# Fitting an antibody to a helical surface of a DUF4398 protein

A surface that mixes hydrophobic and acidic side chains poses a chemical problem: a binder must cover the nonpolar patches without stranding neighboring carboxylates away from water. Here that surface lay on the helices of a DUF4398 domain-containing protein from Nitrospiraceae. All structures and binding changes below were computational predictions, not observations.

Target: MSQSVKRAQRNSHTGIYTVLCVWSFLMAGCQEPPIHQLQEARQAVEKAKREGAYTYAPDLYSLAESELTVGEEEFYNQSRKIFWARDYSMATRLMMLAQTDAHQALALAQDEKQKSSM

Starting antibody Fv: VH: QVQLQQSGPELVRPGVSVKISCKGSGYTFTGHPMHWVKQSHAESLEWIGVIYVELEFGNYNQKFKDKATMTVDISSSTAYLELARLTSEDSAIYYCARQAKGSLILEYWGQGTLVTVSS VL: DIVMTQTPKFLLVSAGDKVTITCKASQSVDNGVTWYQQKPGQSPKLLIYYASKRHAGVPDRFTGSGYGTDFTFTISTVQAEDLAVYFCQQFNSLPFTFGGGTKVEIK

Predicted structure:
Amino acid sequence: MSQSVKRAQRNSHTGIYTVLCVWSFLMAGCQEPPIHQLQEARQAVEKAKREGAYTYAPDLYSLAESELTVGEEEFYNQSRKIFWARDYSMATRLMMLAQTDAHQALALAQDEKQKSSM
Amino acid sequence: QVQLQQSGPELVRPGVSVKISCKGSGYTFTGHPMHWVKQSHAESLEWIGVIYVELEFGNYNQKFKDKATMTVDISSSTAYLELARLTSEDSAIYYCARQAKGSLILEYWGQGTLVTVSS
Amino acid sequence: DIVMTQTPKFLLVSAGDKVTITCKASQSVDNGVTWYQQKPGQSPKLLIYYASKRHAGVPDRFTGSGYGTDFTFTISTVQAEDLAVYFCQQFNSLPFTFGGGTKVEIK
Repeated sequence: MSQSVKRAQRNSHTGIYTVLCVWSFLMAGCQEPPIHQLQEARQAVEKAKREGAYTYAPDLYSLAESELTVGEEEFYNQSRKIFWARDYSMATRLMMLAQTDAHQALALAQDEKQKSSM
Repeated sequence: QVQLQQSGPELVRPGVSVKISCKGSGYTFTGHPMHWVKQSHAESLEWIGVIYVELEFGNYNQKFKDKATMTVDISSSTAYLELARLTSEDSAIYYCARQAKGSLILEYWGQGTLVTVSS
Repeated sequence: DIVMTQTPKFLLVSAGDKVTITCKASQSVDNGVTWYQQKPGQSPKLLIYYASKRHAGVPDRFTGSGYGTDFTFTISTVQAEDLAVYFCQQFNSLPFTFGGGTKVEIK
């Protein structure tokens, strides 16, 4: 009884949000927050850090960390606006840059660690 | 050969705006963020901000967010700094500086643009 | 903002002397420090990055060291052409911030 009612209410709430965003899509005024992209960028930078990229690929790691910081700041700035003024496109692009540079820093760090162990 | 050529000196009255330019040559303009730096006197350098040229997106030092606007014209490989509502405290040399690819270091600097705000 | 405290403000030295300049950061900046040279009438020129790495074409007499909060820049054997103002800058966090500069004059 309680589980099916709670699930229906959560689905109904999600469905209302989905409908509102679809209606606003053509007006370019409603965007979902890029939580998935933020999490992926954070994870990529953290993984590069754990694998020693600040030692073995410091240039790329520092760049990726800075791009993530700028992207997070832009994400926060947009999230404080009223919903029709929000535009997460720049935050998303910065998060993608950070993720790309972090992946490159990780790859270089893993390669340099292998060379130093030989 | 990388060159950053800035516009010439500006002598302006208080309260107006000025827009200075920085033309990059000898490299792929969209591949490098551009920074702006204020030098009020020989020993005072302040970072104004960075514009990510490919994104046409600026990130500003909070001190300058209501004073400065950074823009680019990719087709002419030119970055711009606009300074609003000028006062005597805005009198300074303004530099553009190009960020290195794959890092945060500022490798190449323009020659500087002197802005003088007369009272 | 991270404050970079640079000392000394002024040095008068003879050619061949060793010059030592220090910067202290108000919080850790890891190795995220650059050193610039600004000759009279010129723009800043990058000498040292990541605290200790020389930029291409920079003579061996220019060295840097440090990690965390304390950074040192050294000219081992100063030459007449080294007359300039020298700046540290941190790039570990935004906004980037600069030291107050050290004017080096040669007798």

HC and LC denote the heavy and light chains, each numbered sequentially. Every candidate was compared with its parent, the best design up to that point.

## Around CDR-L2 and CDR-H2

With LC Y50F+L94S in place, the binder appeared to fall far behind the parent in predicted binding. LC Y50, in CDR-L2, had rested against target P58 and D59 and hydrogen-bonded to D59, while LC L94, in CDR-L3, had only grazed target S66 and V70. The candidate had no reliable pose, and neither mutation could yet be blamed.

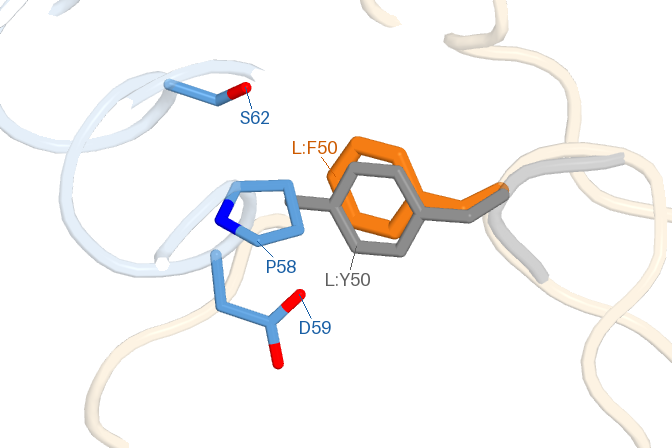
LC Y50F overlaid on the earlier pose, with the old side chain gray, the new one orange and target P58, D59 and S62 blue. Throughout, dashed lines are the polar contacts of just the one model drawn; a bond that most other predictions lack is treated as absent in the text.

According to the structural model, HC Y52W sharply decreased binding. This CDR-H2 tyrosine had lain against target V70 and L94. Tryptophan could not be placed with confidence, and its larger ring may not have fitted.

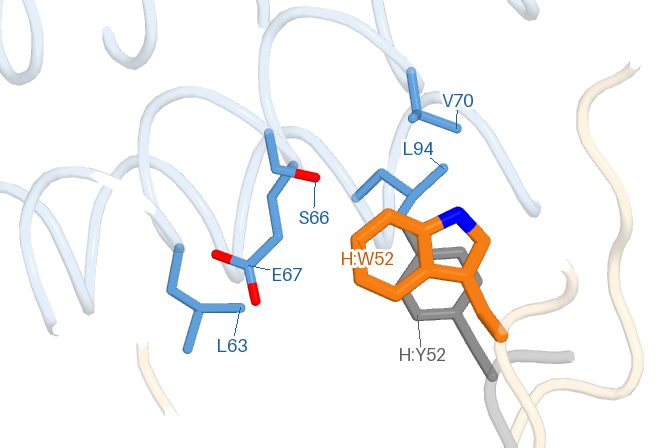
HC Y52W beside target L63, S66, E67, V70 and L94.

The HC Y52R variant's predicted binding fell far below the parent's, again without a dependable pose. A flexible, charged chain was probably a poor substitute against valine and leucine. Both results suggested a need for tyrosine's particular size and shape.

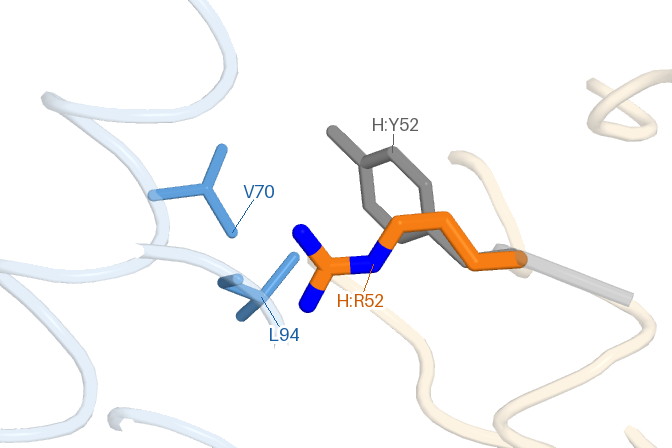
HC Y52R overlaid on the earlier pose, near target V70 and L94.

With LC Y50S, the modelled binder underperformed the parent. Serine still hydrogen-bonded to target D59 but lost the packing against P58 and D59, implying that the bond could not make up for the ring.

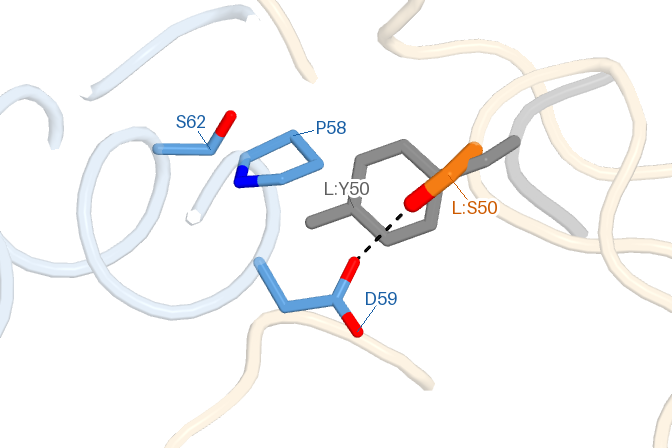
LC Y50S beside target P58, D59 and S62.

## Around CDR-H3 and the neighboring loops

The model predicted that HC S103Y+L104A greatly weakened binding. In CDR-H3, HC S103 had touched target D59, and HC L104 had nestled against target S62, L63 and S66. No trustworthy pose emerged, so crowding by tyrosine could not be distinguished from loss of the leucine's packing.

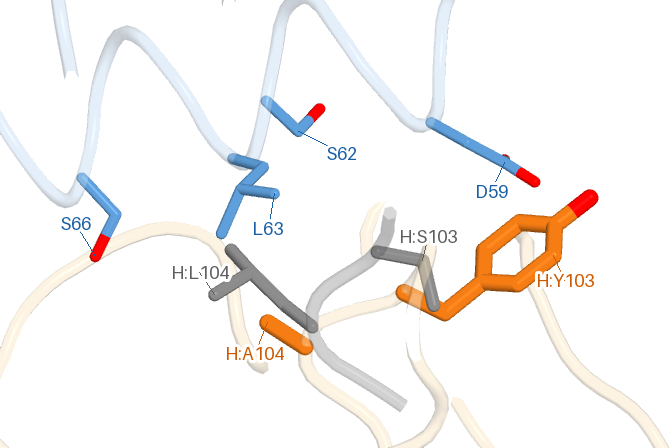
HC S103Y+L104A overlaid on the earlier pose, near target D59, S62, L63 and S66.

The LC Y50F variant's computed binding surpassed the parent's, and it became the new parent. Phenylalanine kept the packing on target P58 and D59 while giving up the hydrogen bond. Taken with the serine result, this suggested that the ring mattered and the hydroxyl was dispensable. It also implicated LC L94S in the earlier double mutant's decline.

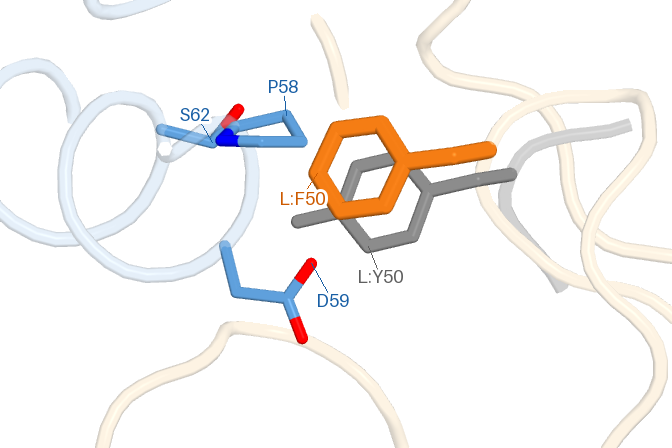
LC Y50F beside target P58, D59 and S62.

With LC L94R installed, predicted binding dropped far below that of the parent. Where leucine had merely brushed target V70, arginine packed on it and hydrogen-bonded to target S66, but the binder shifted on the target. The added contacts did not explain the loss, though the displacement may have contributed.

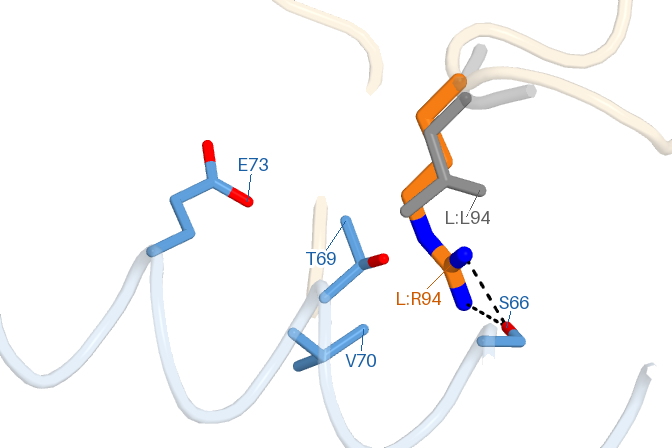
LC L94R beside target S66, T69, V70 and E73.

In the structural model, HC G102Y reduced binding. This CDR-H3 glycine had skimmed target D59, L60 and L63, whereas tyrosine settled against L60. The contacts offered no clear reason for the decline.

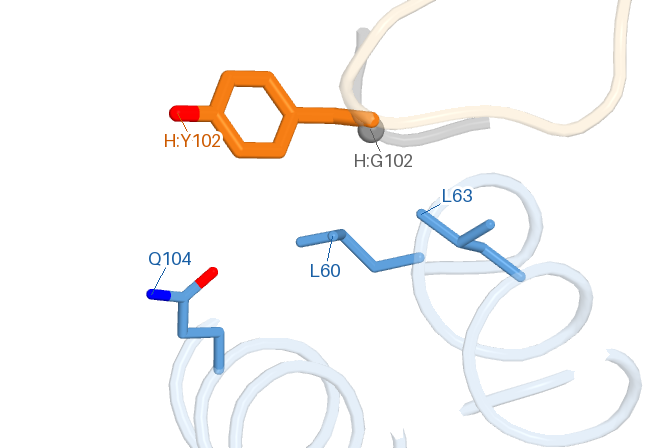
HC G102Y beside target L60, L63 and Q104.

The HC F57E variant's expected binding trailed the parent's by a wide margin, and its pose was uncertain. The CDR-H2 phenylalanine had covered target E74, M90 and L94. Glutamate probably both uncovered nonpolar surface and brought a negative charge close to E74.

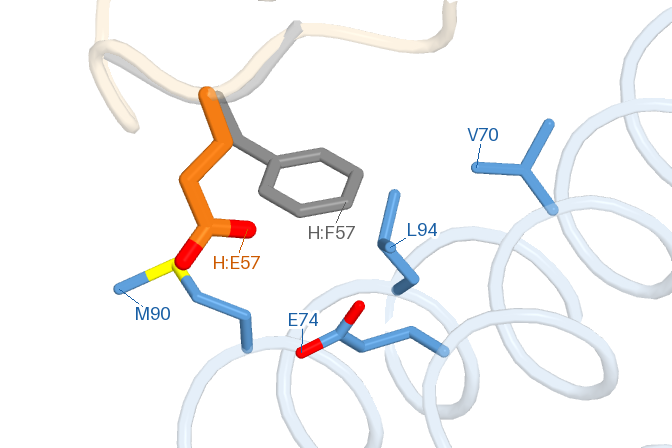
HC F57E overlaid on the earlier pose, near target V70, E74, M90 and L94.

Carrying LC L94N, the binder was predicted to bind far more weakly than the parent and lacked a credible pose. The leucine's light contact with target V70 hardly accounted for such sensitivity. As with serine, a short polar residue may have failed to support the loop.

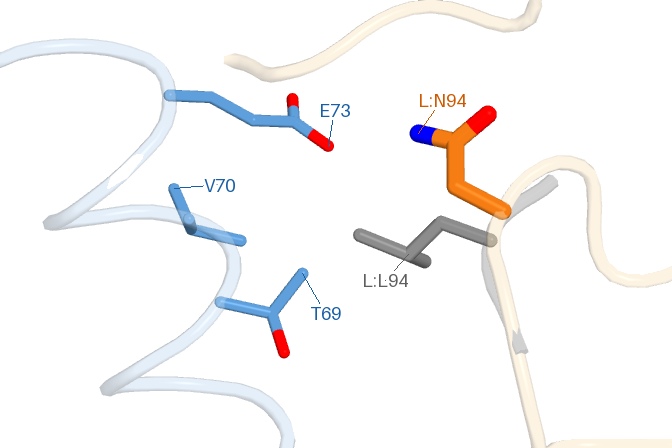
LC L94N overlaid on the earlier pose, near target T69, V70 and E73.

## Around CDR-H1, CDR-L1 and the third loops

According to the model, HC P33R increased binding, and the mutation was carried forward. The CDR-H1 proline had made no consistent target contact, whereas arginine lay against target E67 and formed a salt bridge with it. HC Y52 also gained packing on target L97, and HC L55 on target M90. Pairing the carboxylate may thus have helped seat the nearby hydrophobic contacts.

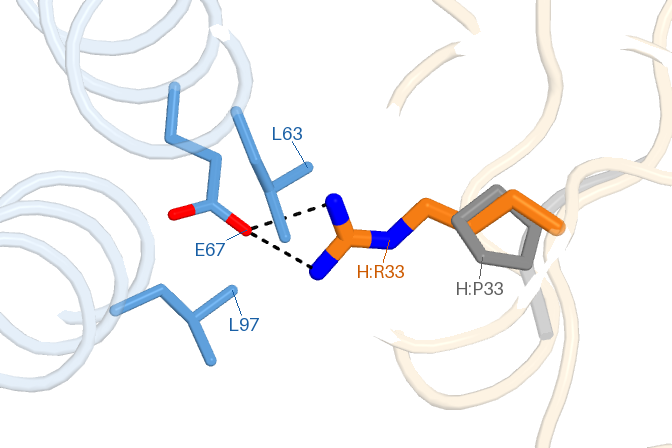
HC P33R beside target L63, E67 and L97.

The LC G32K+L94R variant outperformed the parent in predicted binding, and both mutations were kept. In CDR-L1, lysine replaced a glycine with no stable contact and formed a salt bridge with target E65. LC R94 packed on target V70 and paired with E73, where leucine had only grazed S66, T69 and V70. Elsewhere, HC G102 gained a backbone-to-backbone hydrogen bond with target L60, and LC K53 a salt bridge with target D59.

Neither mutation could be credited alone. Since LC L94R had previously been harmful, its effect probably depended on context, with HC R33 or LC K32 perhaps holding a pose that let it reach target E73.

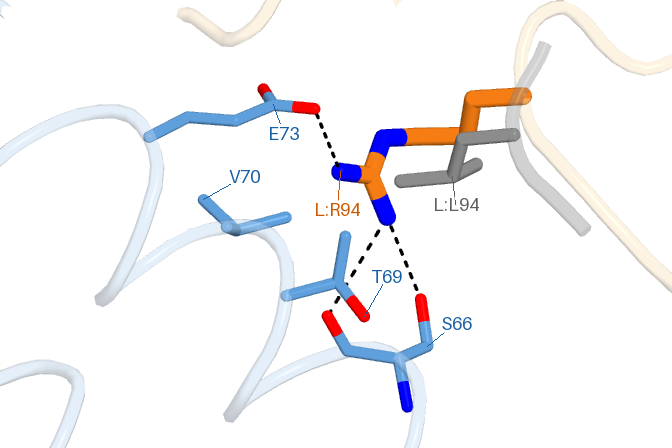
LC L94R beside target S66, T69, V70 and E73.

With LC K32W in place, modelled binding roughly matched that of the parent, which was retained. Tryptophan exchanged the salt bridge to target E65 for packing on target Y54, Y61, S62 and E65, and the link between LC K53 and target D59 disappeared. Broader packing apparently offset the lost ion pairs.

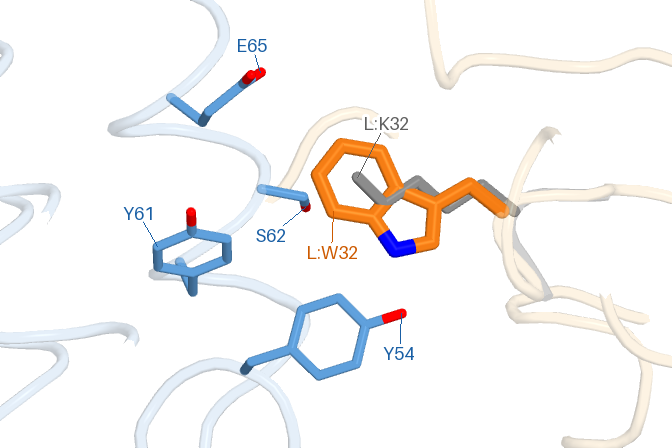
LC K32W beside target Y54, Y61, S62 and E65.

The model indicated that HC R33K+G102R left binding essentially unaffected, so neither mutation was adopted. Lysine preserved the packing and salt bridge with target E67. HC R102 traded glycine's backbone hydrogen bond with target L60 for packing on L60 and a hydrogen bond to target Q104. Both may have been neutral, or their effects may have cancelled.

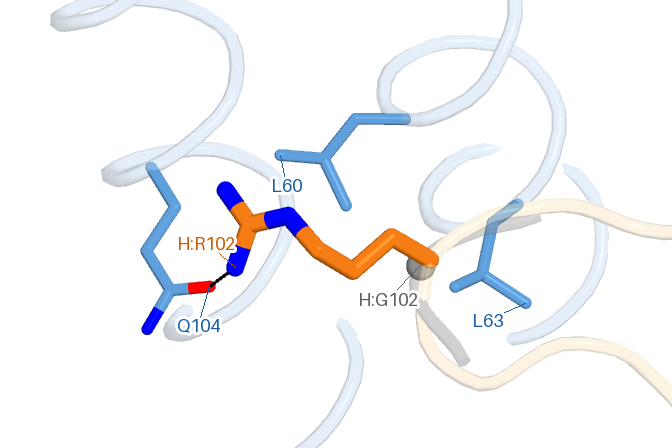
HC G102R beside target L60, L63 and Q104.

## What the target wants

The best design combined HC P33R with LC G32K+Y50F+L94R. Its interface was modelled with confidence, and its predicted binding far exceeded that of the starting antibody.

Final Fv: VH: QVQLQQSGPELVRPGVSVKISCKGSGYTFTGHRMHWVKQSHAESLEWIGVIYVELEFGNYNQKFKDKATMTVDISSSTAYLELARLTSEDSAIYYCARQAKGSLILEYWGQGTLVTVSS VL: DIVMTQTPKFLLVSAGDKVTITCKASQSVDNKVTWYQQKPGQSPKLLIYFASKRHAGVPDRFTGSGYGTDFTFTISTVQAEDLAVYFCQQFNSRPFTFGGGTKVEIK

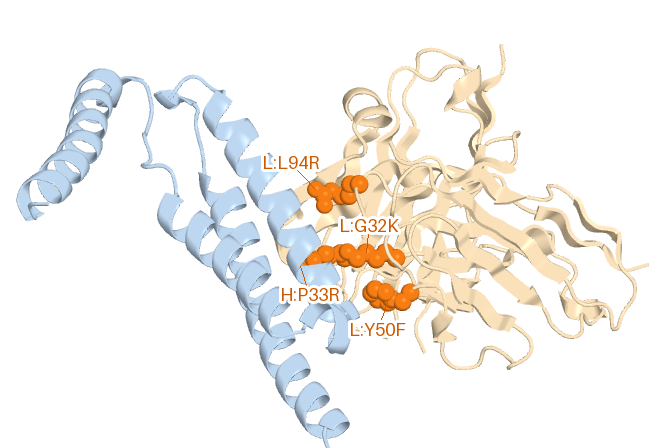
The final complex, with the target pale blue, the binder pale orange and side chains that differ from the start as orange spheres.

The predictions favored nonpolar packing supported by positive charges. HC Y52, L55 and F57 together covered target V70, M90, L94 and L97, and HC L104 lay against target S62, L63 and S66. Over target P58 and D59, LC position 50 did best with a plain aromatic ring.

Among the target's acids, E67 paired with HC R33, E65 with LC K32, E73 with LC R94 and D59 with LC K53. Lysine also reached E67 from HC position 33, and tryptophan served about as well as lysine at LC position 32.

The predictions argued against tryptophan or arginine at HC 52, glutamate at HC 57, tyrosine at HC 102, the HC S103Y+L104A pair, and short polar residues at LC 50 or 94. Arginine at LC 94 was favored only in the company of HC R33 and LC K32.